A histidine, whose ring can both stack against other side chains and form hydrogen bonds, lies among nonpolar, polar and charged residues on a helical surface of the formate hydrogenlyase maturation protein HycH. That protein is the target, and the binder is a nanobody.

Target sequence: MSEKVVFSQLSRKFIDENDATPAEAQQVVYYSLAIGHHLGVIDCLEAALTCPWDEYLAWIATLEAGSEARRKMEGVPKYGEIVIDINHVPMLANAFDKARAAQTSQQQEWSTMLLSMLHDIHQENAIYLMVRRLRD

Starting nanobody: QVQLVETGGGLVQAGGSLRLSCATSGFISLLDAPGWYRQAPGKERELVASIINDGRTKYADSVKGRFTISRDNAKNTISLEMNSLKPDDTAVYYCNIRNIFDPGIQNWGQGTQVTVSS

This is the structural model for those sequences.
Amino acid sequence: MSEKVVFSQLSRKFIDENDATPAEAQQVVYYSLAIGHHLGVIDCLEAALTCPWDEYLAWIATLEAGSEARRKMEGVPKYGEIVIDINHVPMLANAFDKARAAQTSQQQEWSTMLLSMLHDIHQENAIYLMVRRLRD
Amino acid sequence: QVQLVETGGGLVQAGGSLRLSCATSGFISLLDAPGWYRQAPGKERELVASIINDGRTKYADSVKGRFTISRDNAKNTISLEMNSLKPDDTAVYYCNIRNIFDPGIQNWGQGTQVTVSS
């Protein structure tokens, strides 16, 4: 039985298709696309990173115990999914960078991939990540 | 505070090549975007090239296809390979390490002169 954690972000395709949309309307478009995806109606989120369940747990355990970042990422085992948006970017980026020295090579690669996704959010604040526990 | 030392500048004829190197005194973190900037006399300092932790690069339009930025994390160095040099590339070149998420947090080197003769 394989369970996994999947990091998905709004597709570059959908963002590019909405470039002409006024800024005020773009958030509504992104939110509506995310609701459709969550309900299984629209496949608008692109999988960016997939971790086996046990390895995800080991990875987030490298974050400082009791930290805001660790509590946030522990939302996946606790609730089944979390959303990461611009408000979480500095906190998560700092936490994963600080943890890197104690991480395995695989965990360091995943941390680098996550920081790339956080950079995307930093560049385009309407982008967000959905991080979900999924069964294969 | 990270200290940055540039090397590799000098005089070169148009069409020639140079390789600039920047040695850093400390670890380059995942939060950093190392880069090269240049400033010609009487002009504003401009970005030449930068690179982030996932390998994404950014180049000024005027140098695309001619310059290549790279980094070697094991040696704590950032390099700029400069090919097909033009007199307009004449400037003082500065190494910079800038935090991606808080760009006010940054460090500069002292600069190295590159002069391209016609």
């Amino acid at each position: 039985m394989s369970e996994k954690v999947v990091f998905s972000q709004l597709s570059r395709k959908f963002i590019d298709e909405n470039d002409a949309t006024p800024a005020e309307a773009q958030q509504v478009v992104y939110y509506s696309l995310a609701i459709g995806h969550h309900l299984g109606v629209i496949d608008c989120l692109e999988a960016a990173l997939t971790c086996p369940w046990d390895e995800y747990l080991a990875w987030i355990a490298t974050l400082e115990a009791g930290s805001e970042a660790r509590r946030k990422m522990e939302g996946v085992p606790k609730y089944g999914e979390i959303v990461i948006d611009i408000n979480h970017v500095p906190m998560l980026a700092n936490a994963f960078d600080k943890a890197r020295a104690a991480q395995t090579s695989q965990q360091q690669e995943w941390s680098t991939m996550l920081l790339s996704m956080l950079h995307d959010i930093h560049q385009e604040n309407a982008i967000y990540l959905m991080v979900r526990r999924l069964r294969d | 505070q990270v200290q940055l030392v540039e090397t590799g500048g000098g005089l070169v004829q148009a069409g020639g090549s140079l390789r600039l190197s920047c040695a850093t005194s400390g670890f380059i973190s995942l939060l950093d975007a190392p880069g090269w900037y240049r400033q010609a006399p009487g002009k504003e300092r401009e970005l030449v090239a930068s690179i982030i932790n996932d390998g994404r690069t950014k180049y000024a339009d005027s140098v695309k296809g001619r310059f290549t930025i790279s980094r070697d994390n094991a040696k704590n160095t950032i390099s700029l390979e400069m090919n097909s040099l033009k007199p307009d590339d004449t400037a003082v070149y500065y190494c910079n390490i800038r935090n991606i998420f808080d760009p006010g947090i940054q460090n500069w080197g002292q600069g190295t002169q590159v002069t391209v003769s016609s």

Every structure and effect reported here comes from a computer model's assessment of the interface, not from measurement. Numbering is sequential along each chain, with no antibody scheme, and the histidine is target H119. Mutations are always in the nanobody, and each variant is compared with the parent sequence, the best design up to that point.

The starting nanobody has no reliable placement on the target, so neither N53 in CDR2 nor F101 in CDR3 has known contacts. What does N53D+F101V do?

Prediction: The variant ranks worse and is dropped. Its placement is also uncertain, so contacts cannot explain the result or single out either mutation.

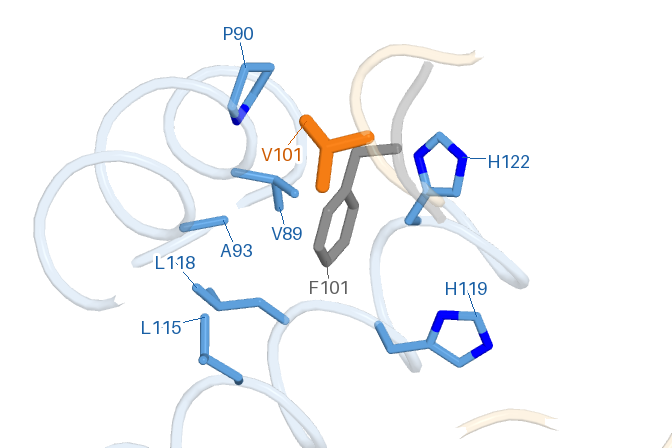
F101V near target V89, A93, H119 and H122, with the old side chain gray, the new one orange and target residues blue. Each close-up shows one of several predicted models, with close polar atoms joined by dashes; the discussion ignores those that don't recur across predictions.

F27 in CDR1 likewise has no known contacts. How does F27I fare?

Prediction: It comes out behind, and the parent stays. The complex remains ill-defined, leaving no structural explanation.

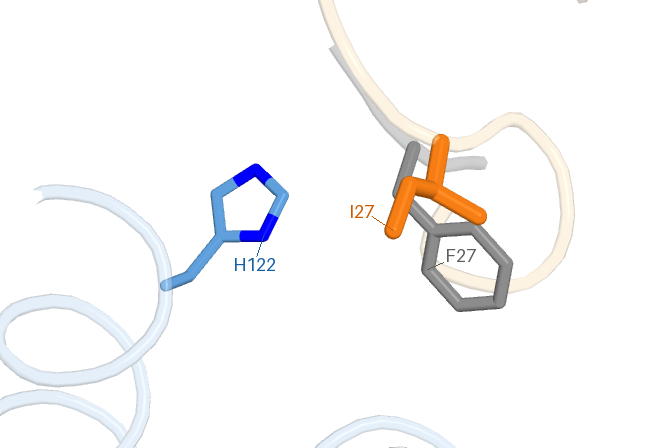
F27I near target H122, with the old binder laid onto the new pose.

I52 in CDR2 has no assignable partners either. What is the effect of I52R?

Prediction: The calculation favors it, and it becomes the parent sequence. The nanobody now takes a defined position. R52 forms a salt bridge with target D120, lies against H119, and hydrogen-bonds to H119 and S116, including the serine's backbone. A long, positive side chain with several hydrogen-bond donors probably anchors this polar patch as isoleucine cannot.

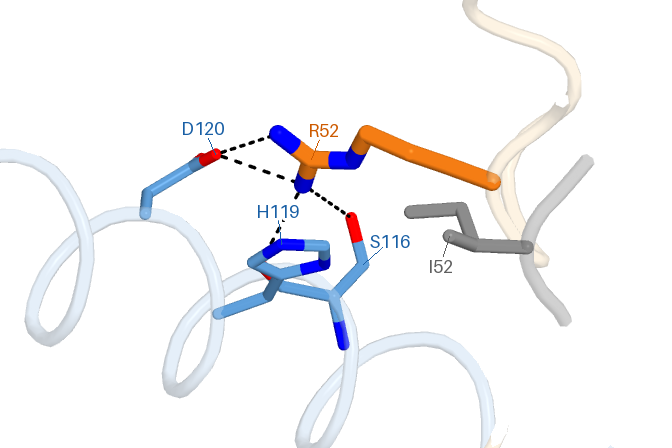
I52R with target S116, H119 and D120.

Next door, N53 only grazes target T112, L115 and S116. How does N53F compare?

Prediction: It ranks worse and is not kept. The placement becomes uncertain, so the contacts do not reveal why the ring is unhelpful in this parent.

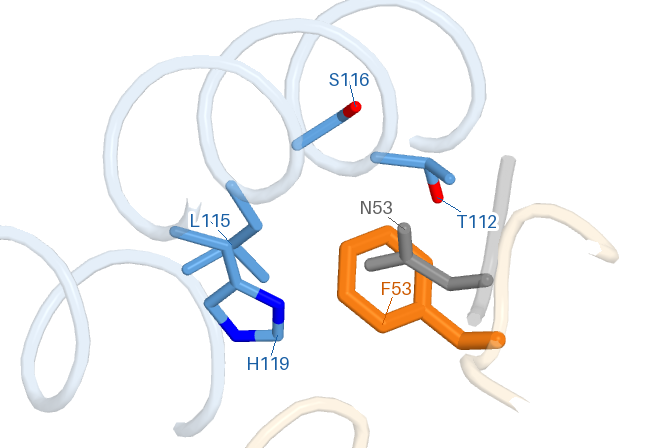
N53F with target T112, L115, S116 and H119.

In the current complex, F27 makes no lasting contact with the target. What happens with F27W?

Prediction: The variant falls far behind, loses its defined placement and is dropped. Contacts do not account for this. Since both a smaller and a larger replacement do worse, phenylalanine may help shape CDR1.

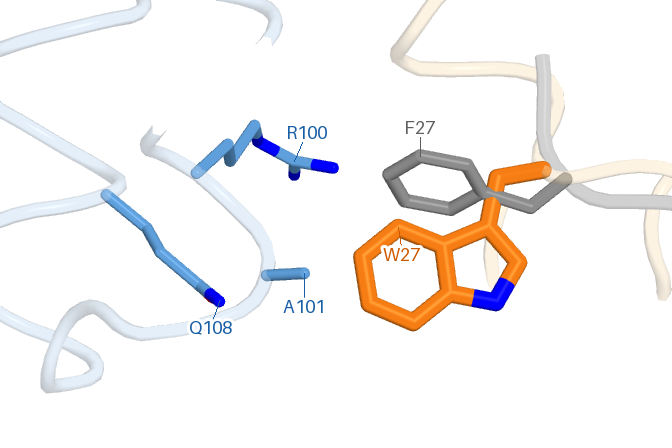
F27W laid onto the earlier design's pose, near target R100, A101 and Q108.

N53 brushes target T112, L115 and S116, while R56, also in CDR2, hydrogen-bonds to S116 and pairs with D120. What does N53R+R56F do?

Prediction: It is strongly disfavored, with no dependable placement, and the parent stands. Phenylalanine cannot replace the salt bridge of R56, a plausible cost, but the two mutations cannot be separated.

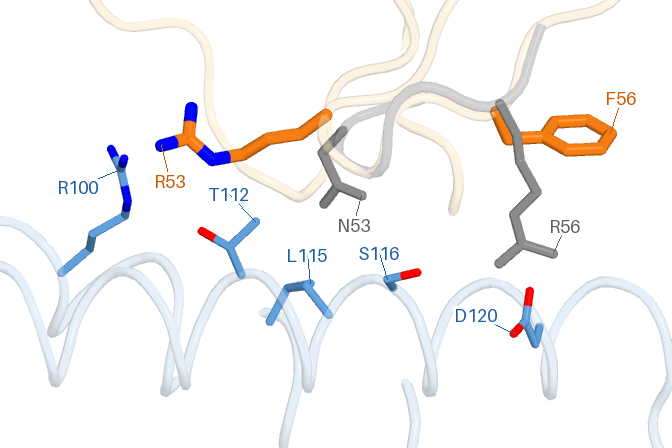
N53R+R56F laid onto the earlier design's pose, with target R100, T112, L115, S116 and D120.

R52 engages target S116, H119 and D120. What follows from R52D?

Prediction: Predicted affinity falls sharply, the placement becomes unreliable, and R52 is retained. Aspartate is shorter and would face target D120 with a like charge, which probably undoes the anchor.

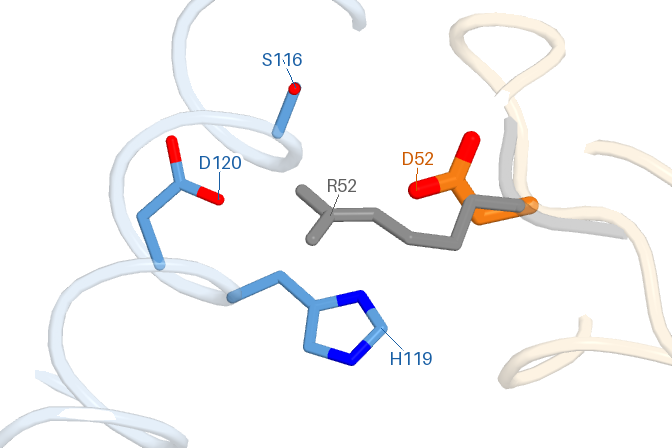
R52D laid onto the earlier design's pose, with target S116, H119 and D120.

L31 in CDR1 rests on target A93 and D97, and F101 on target V89, A93 and H122. How does L31S+F101A fare?

Prediction: The pair comes out ahead and is carried forward. S31 hydrogen-bonds to target D97, and A101 sits against target A93 and N94. Nanobody I100 now reaches target V89 and A93, and the backbone of nanobody L30 bonds to H119, while R56 loses its bond to S116. The smaller side chains may let the loops settle differently, though neither mutation can be credited alone.

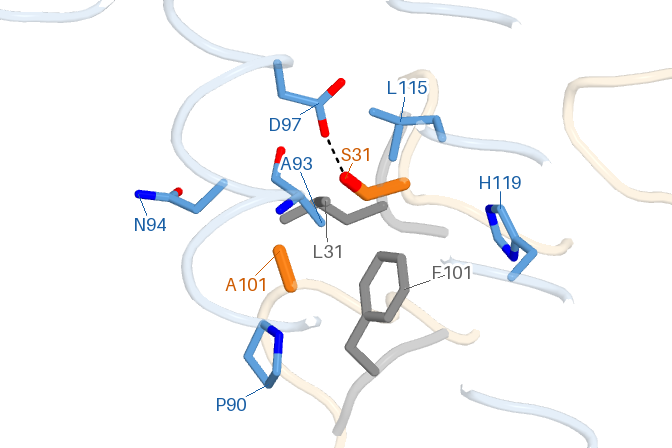
L31S+F101A with target A93, N94, D97 and H119, the old binder laid onto the new pose.

P34 in CDR1 has no persistent partner on the target. What is the effect of P34V?

Prediction: The ranking is essentially unchanged, and the parent stays. Valine makes no lasting target contact either, which fits a position outside the interface.

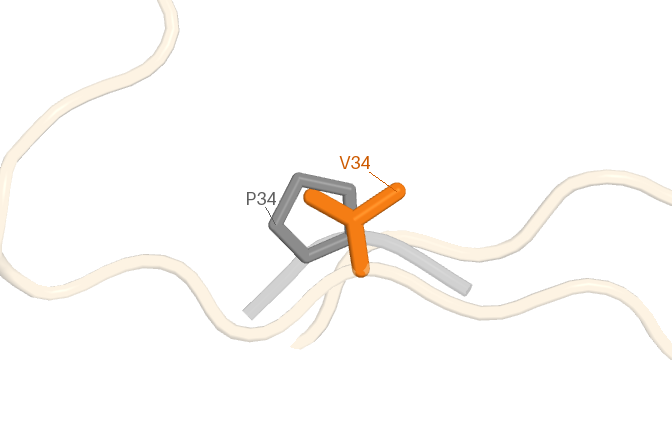
P34V, with no target residue close enough to be drawn.

Nanobody A101 lies against target A93 and N94. How does A101M compare?

Prediction: It ranks far worse, has no trustworthy placement and is discarded. The present loop arrangement may leave too little room for methionine. Size cannot be the whole story, because an earlier parent accommodated phenylalanine here with different contacts.

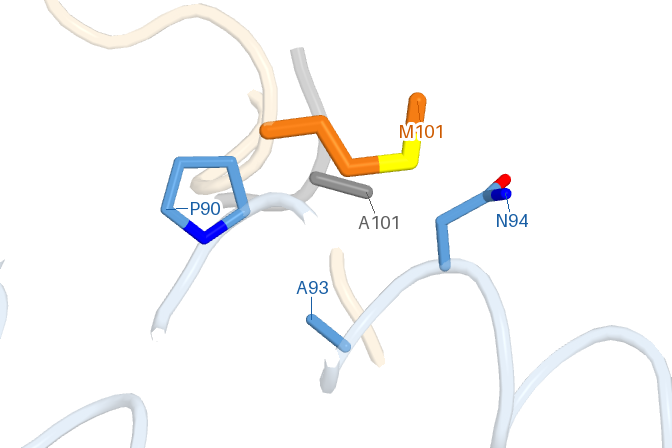
A101M with target P90, A93 and N94.

L30 in CDR1 touches target R100, T112 and L115, and its backbone hydrogen-bonds to H119. What happens with L30S?

Prediction: The mutation is computed to be unfavorable, so leucine stays. S30 keeps the backbone bond and the contact with L115 but no longer reaches R100 or T112. The lost nonpolar coverage is the likely cost.

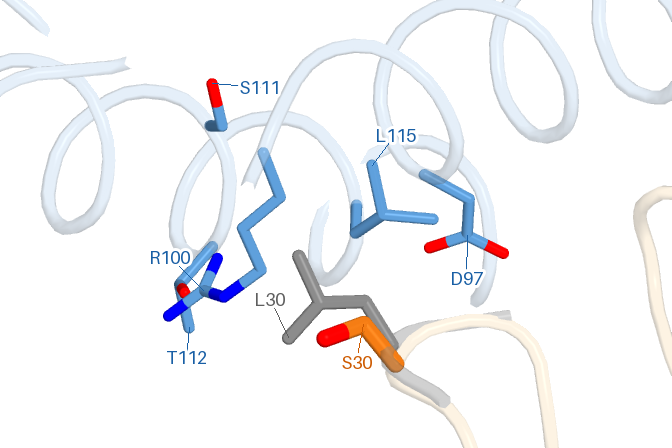
L30S with target D97, R100, S111, T112 and L115.

N53 now makes glancing contact with target T112, L115, S116 and H119. What does N53F do in this parent?

Prediction: Predicted affinity rises, and F53 is adopted. The ring packs against those same residues, apparently covering a surface that asparagine only skims. This mutation ranked worse before L31S+F101A, so its value seems to depend on how the neighboring loops sit.

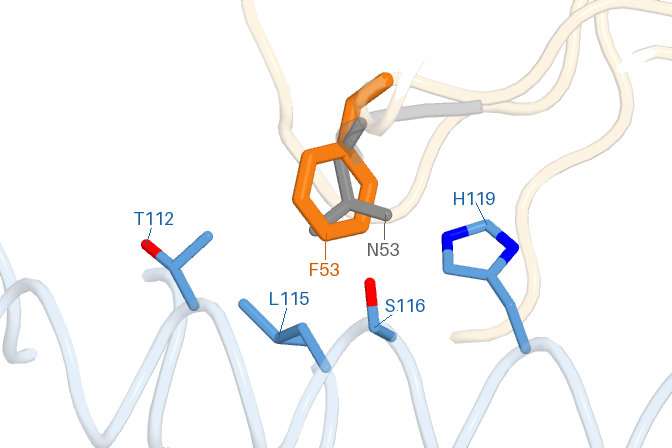
N53F with target T112, L115, S116 and H119.

S31 hydrogen-bonds to target D97. How does S31T fare?

Prediction: It ranks better and becomes the parent sequence. T31 packs against target A93 and D97, although both its predecessor's hydrogen bond to D97 and that of nanobody S29 disappear. A snug fit from the added methyl group may be worth more here than those bonds.

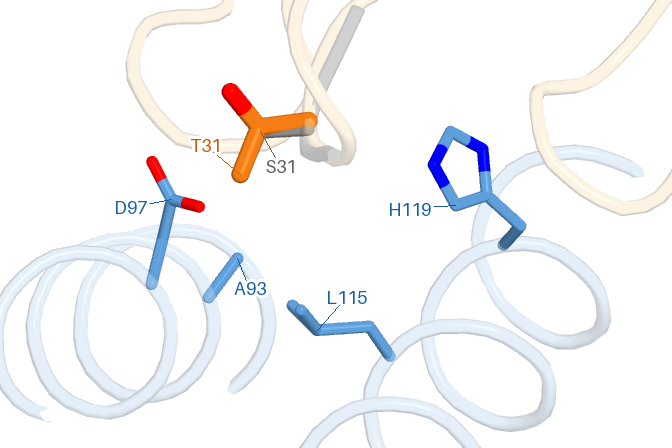
S31T with target A93, D97, L115 and H119.

P34 in CDR1 and R98 in CDR3 have no lasting target contacts, and S50 in CDR2 just brushes target Q123. What is the effect of P34V+S50T+R98G?

Prediction: The combination is favored by the calculation, and all three mutations are kept. T50 hydrogen-bonds to target Q123, while V34 and G98 still have no steady partners. The new bond is a plausible contributor, and P34V alone was neutral in an earlier parent, but an indirect effect of R98G cannot be excluded.

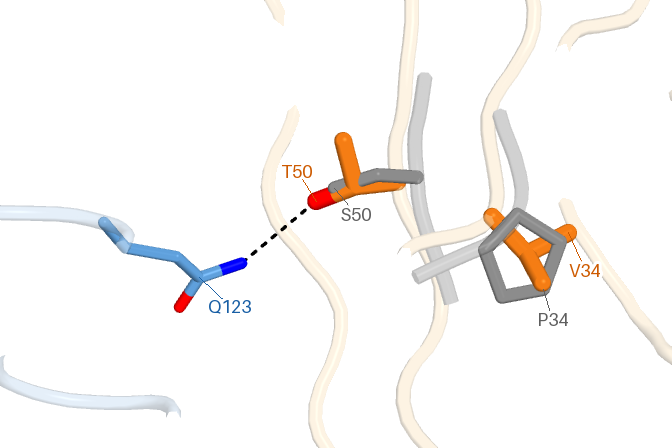
S50T and P34V, with target Q123.

T31 rests on target A93 and D97, while R52 touches H119, pairs with D120, and hydrogen-bonds to Q123 and the backbone of S116. How does T31I+R52D compare?

Prediction: The variant comes out far behind, without a reliable placement, and is dropped. R52D alone was already strongly disfavored and could explain the loss, so the effect of T31I remains unknown.

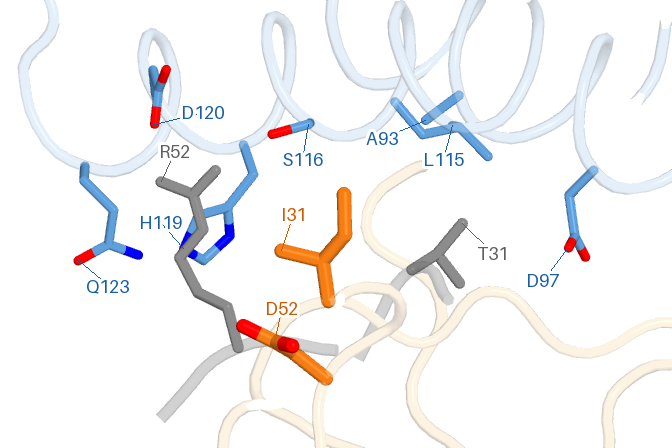
T31I+R52D with target A93, D97, S116, H119, D120 and Q123.

The best design overall carries L31T+P34V+S50T+I52R+N53F+R98G+F101A. It ranks far better than the starting nanobody, and its interface is predicted with confidence.

Final nanobody: QVQLVETGGGLVQAGGSLRLSCATSGFISLTDAVGWYRQAPGKERELVATIRFDGRTKYADSVKGRFTISRDNAKNTISLEMNSLKPDDTAVYYCNIGNIADPGIQNWGQGTQVTVSS

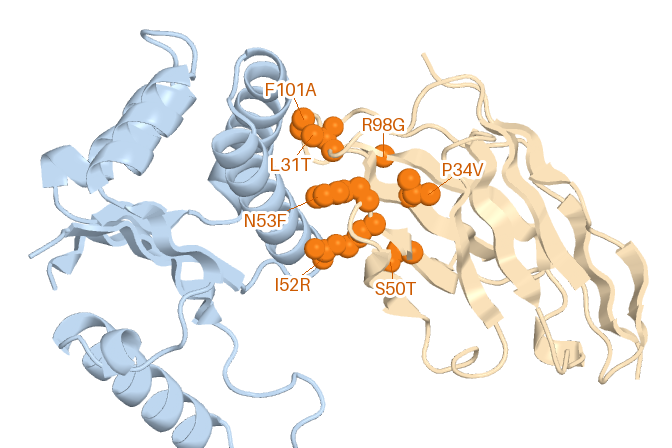
The final complex, with the target pale blue, the nanobody pale orange and the side chains that differ from the start as orange spheres.

The predictions favor a binder that surrounds target H119 and supplies positive charge to the adjacent D120. Arginine at nanobody position 52 does both, and R56 adds a second salt bridge to D120. Nearby polar groups complete this patch: nanobody T50 hydrogen-bonds to target Q123, K58 lies against that glutamine, and D54 bonds to target S116.

Around target L115, the calculation prefers substantial nonpolar side chains: leucine at nanobody position 30 and, once the neighboring loops suit it, phenylalanine at 53. In the modelled CDR3, I100 covers target V89, A93, L118, H119 and H122, and P103 rests on target P90. Beside target A93, compact residues are favored, with threonine at nanobody position 31 and alanine at 101.

The predictions argue against aspartate at nanobody position 52, serine at 30, methionine at 101 and, more tentatively, removing R56. They also favor keeping F27, even though it makes no steady contact with the target.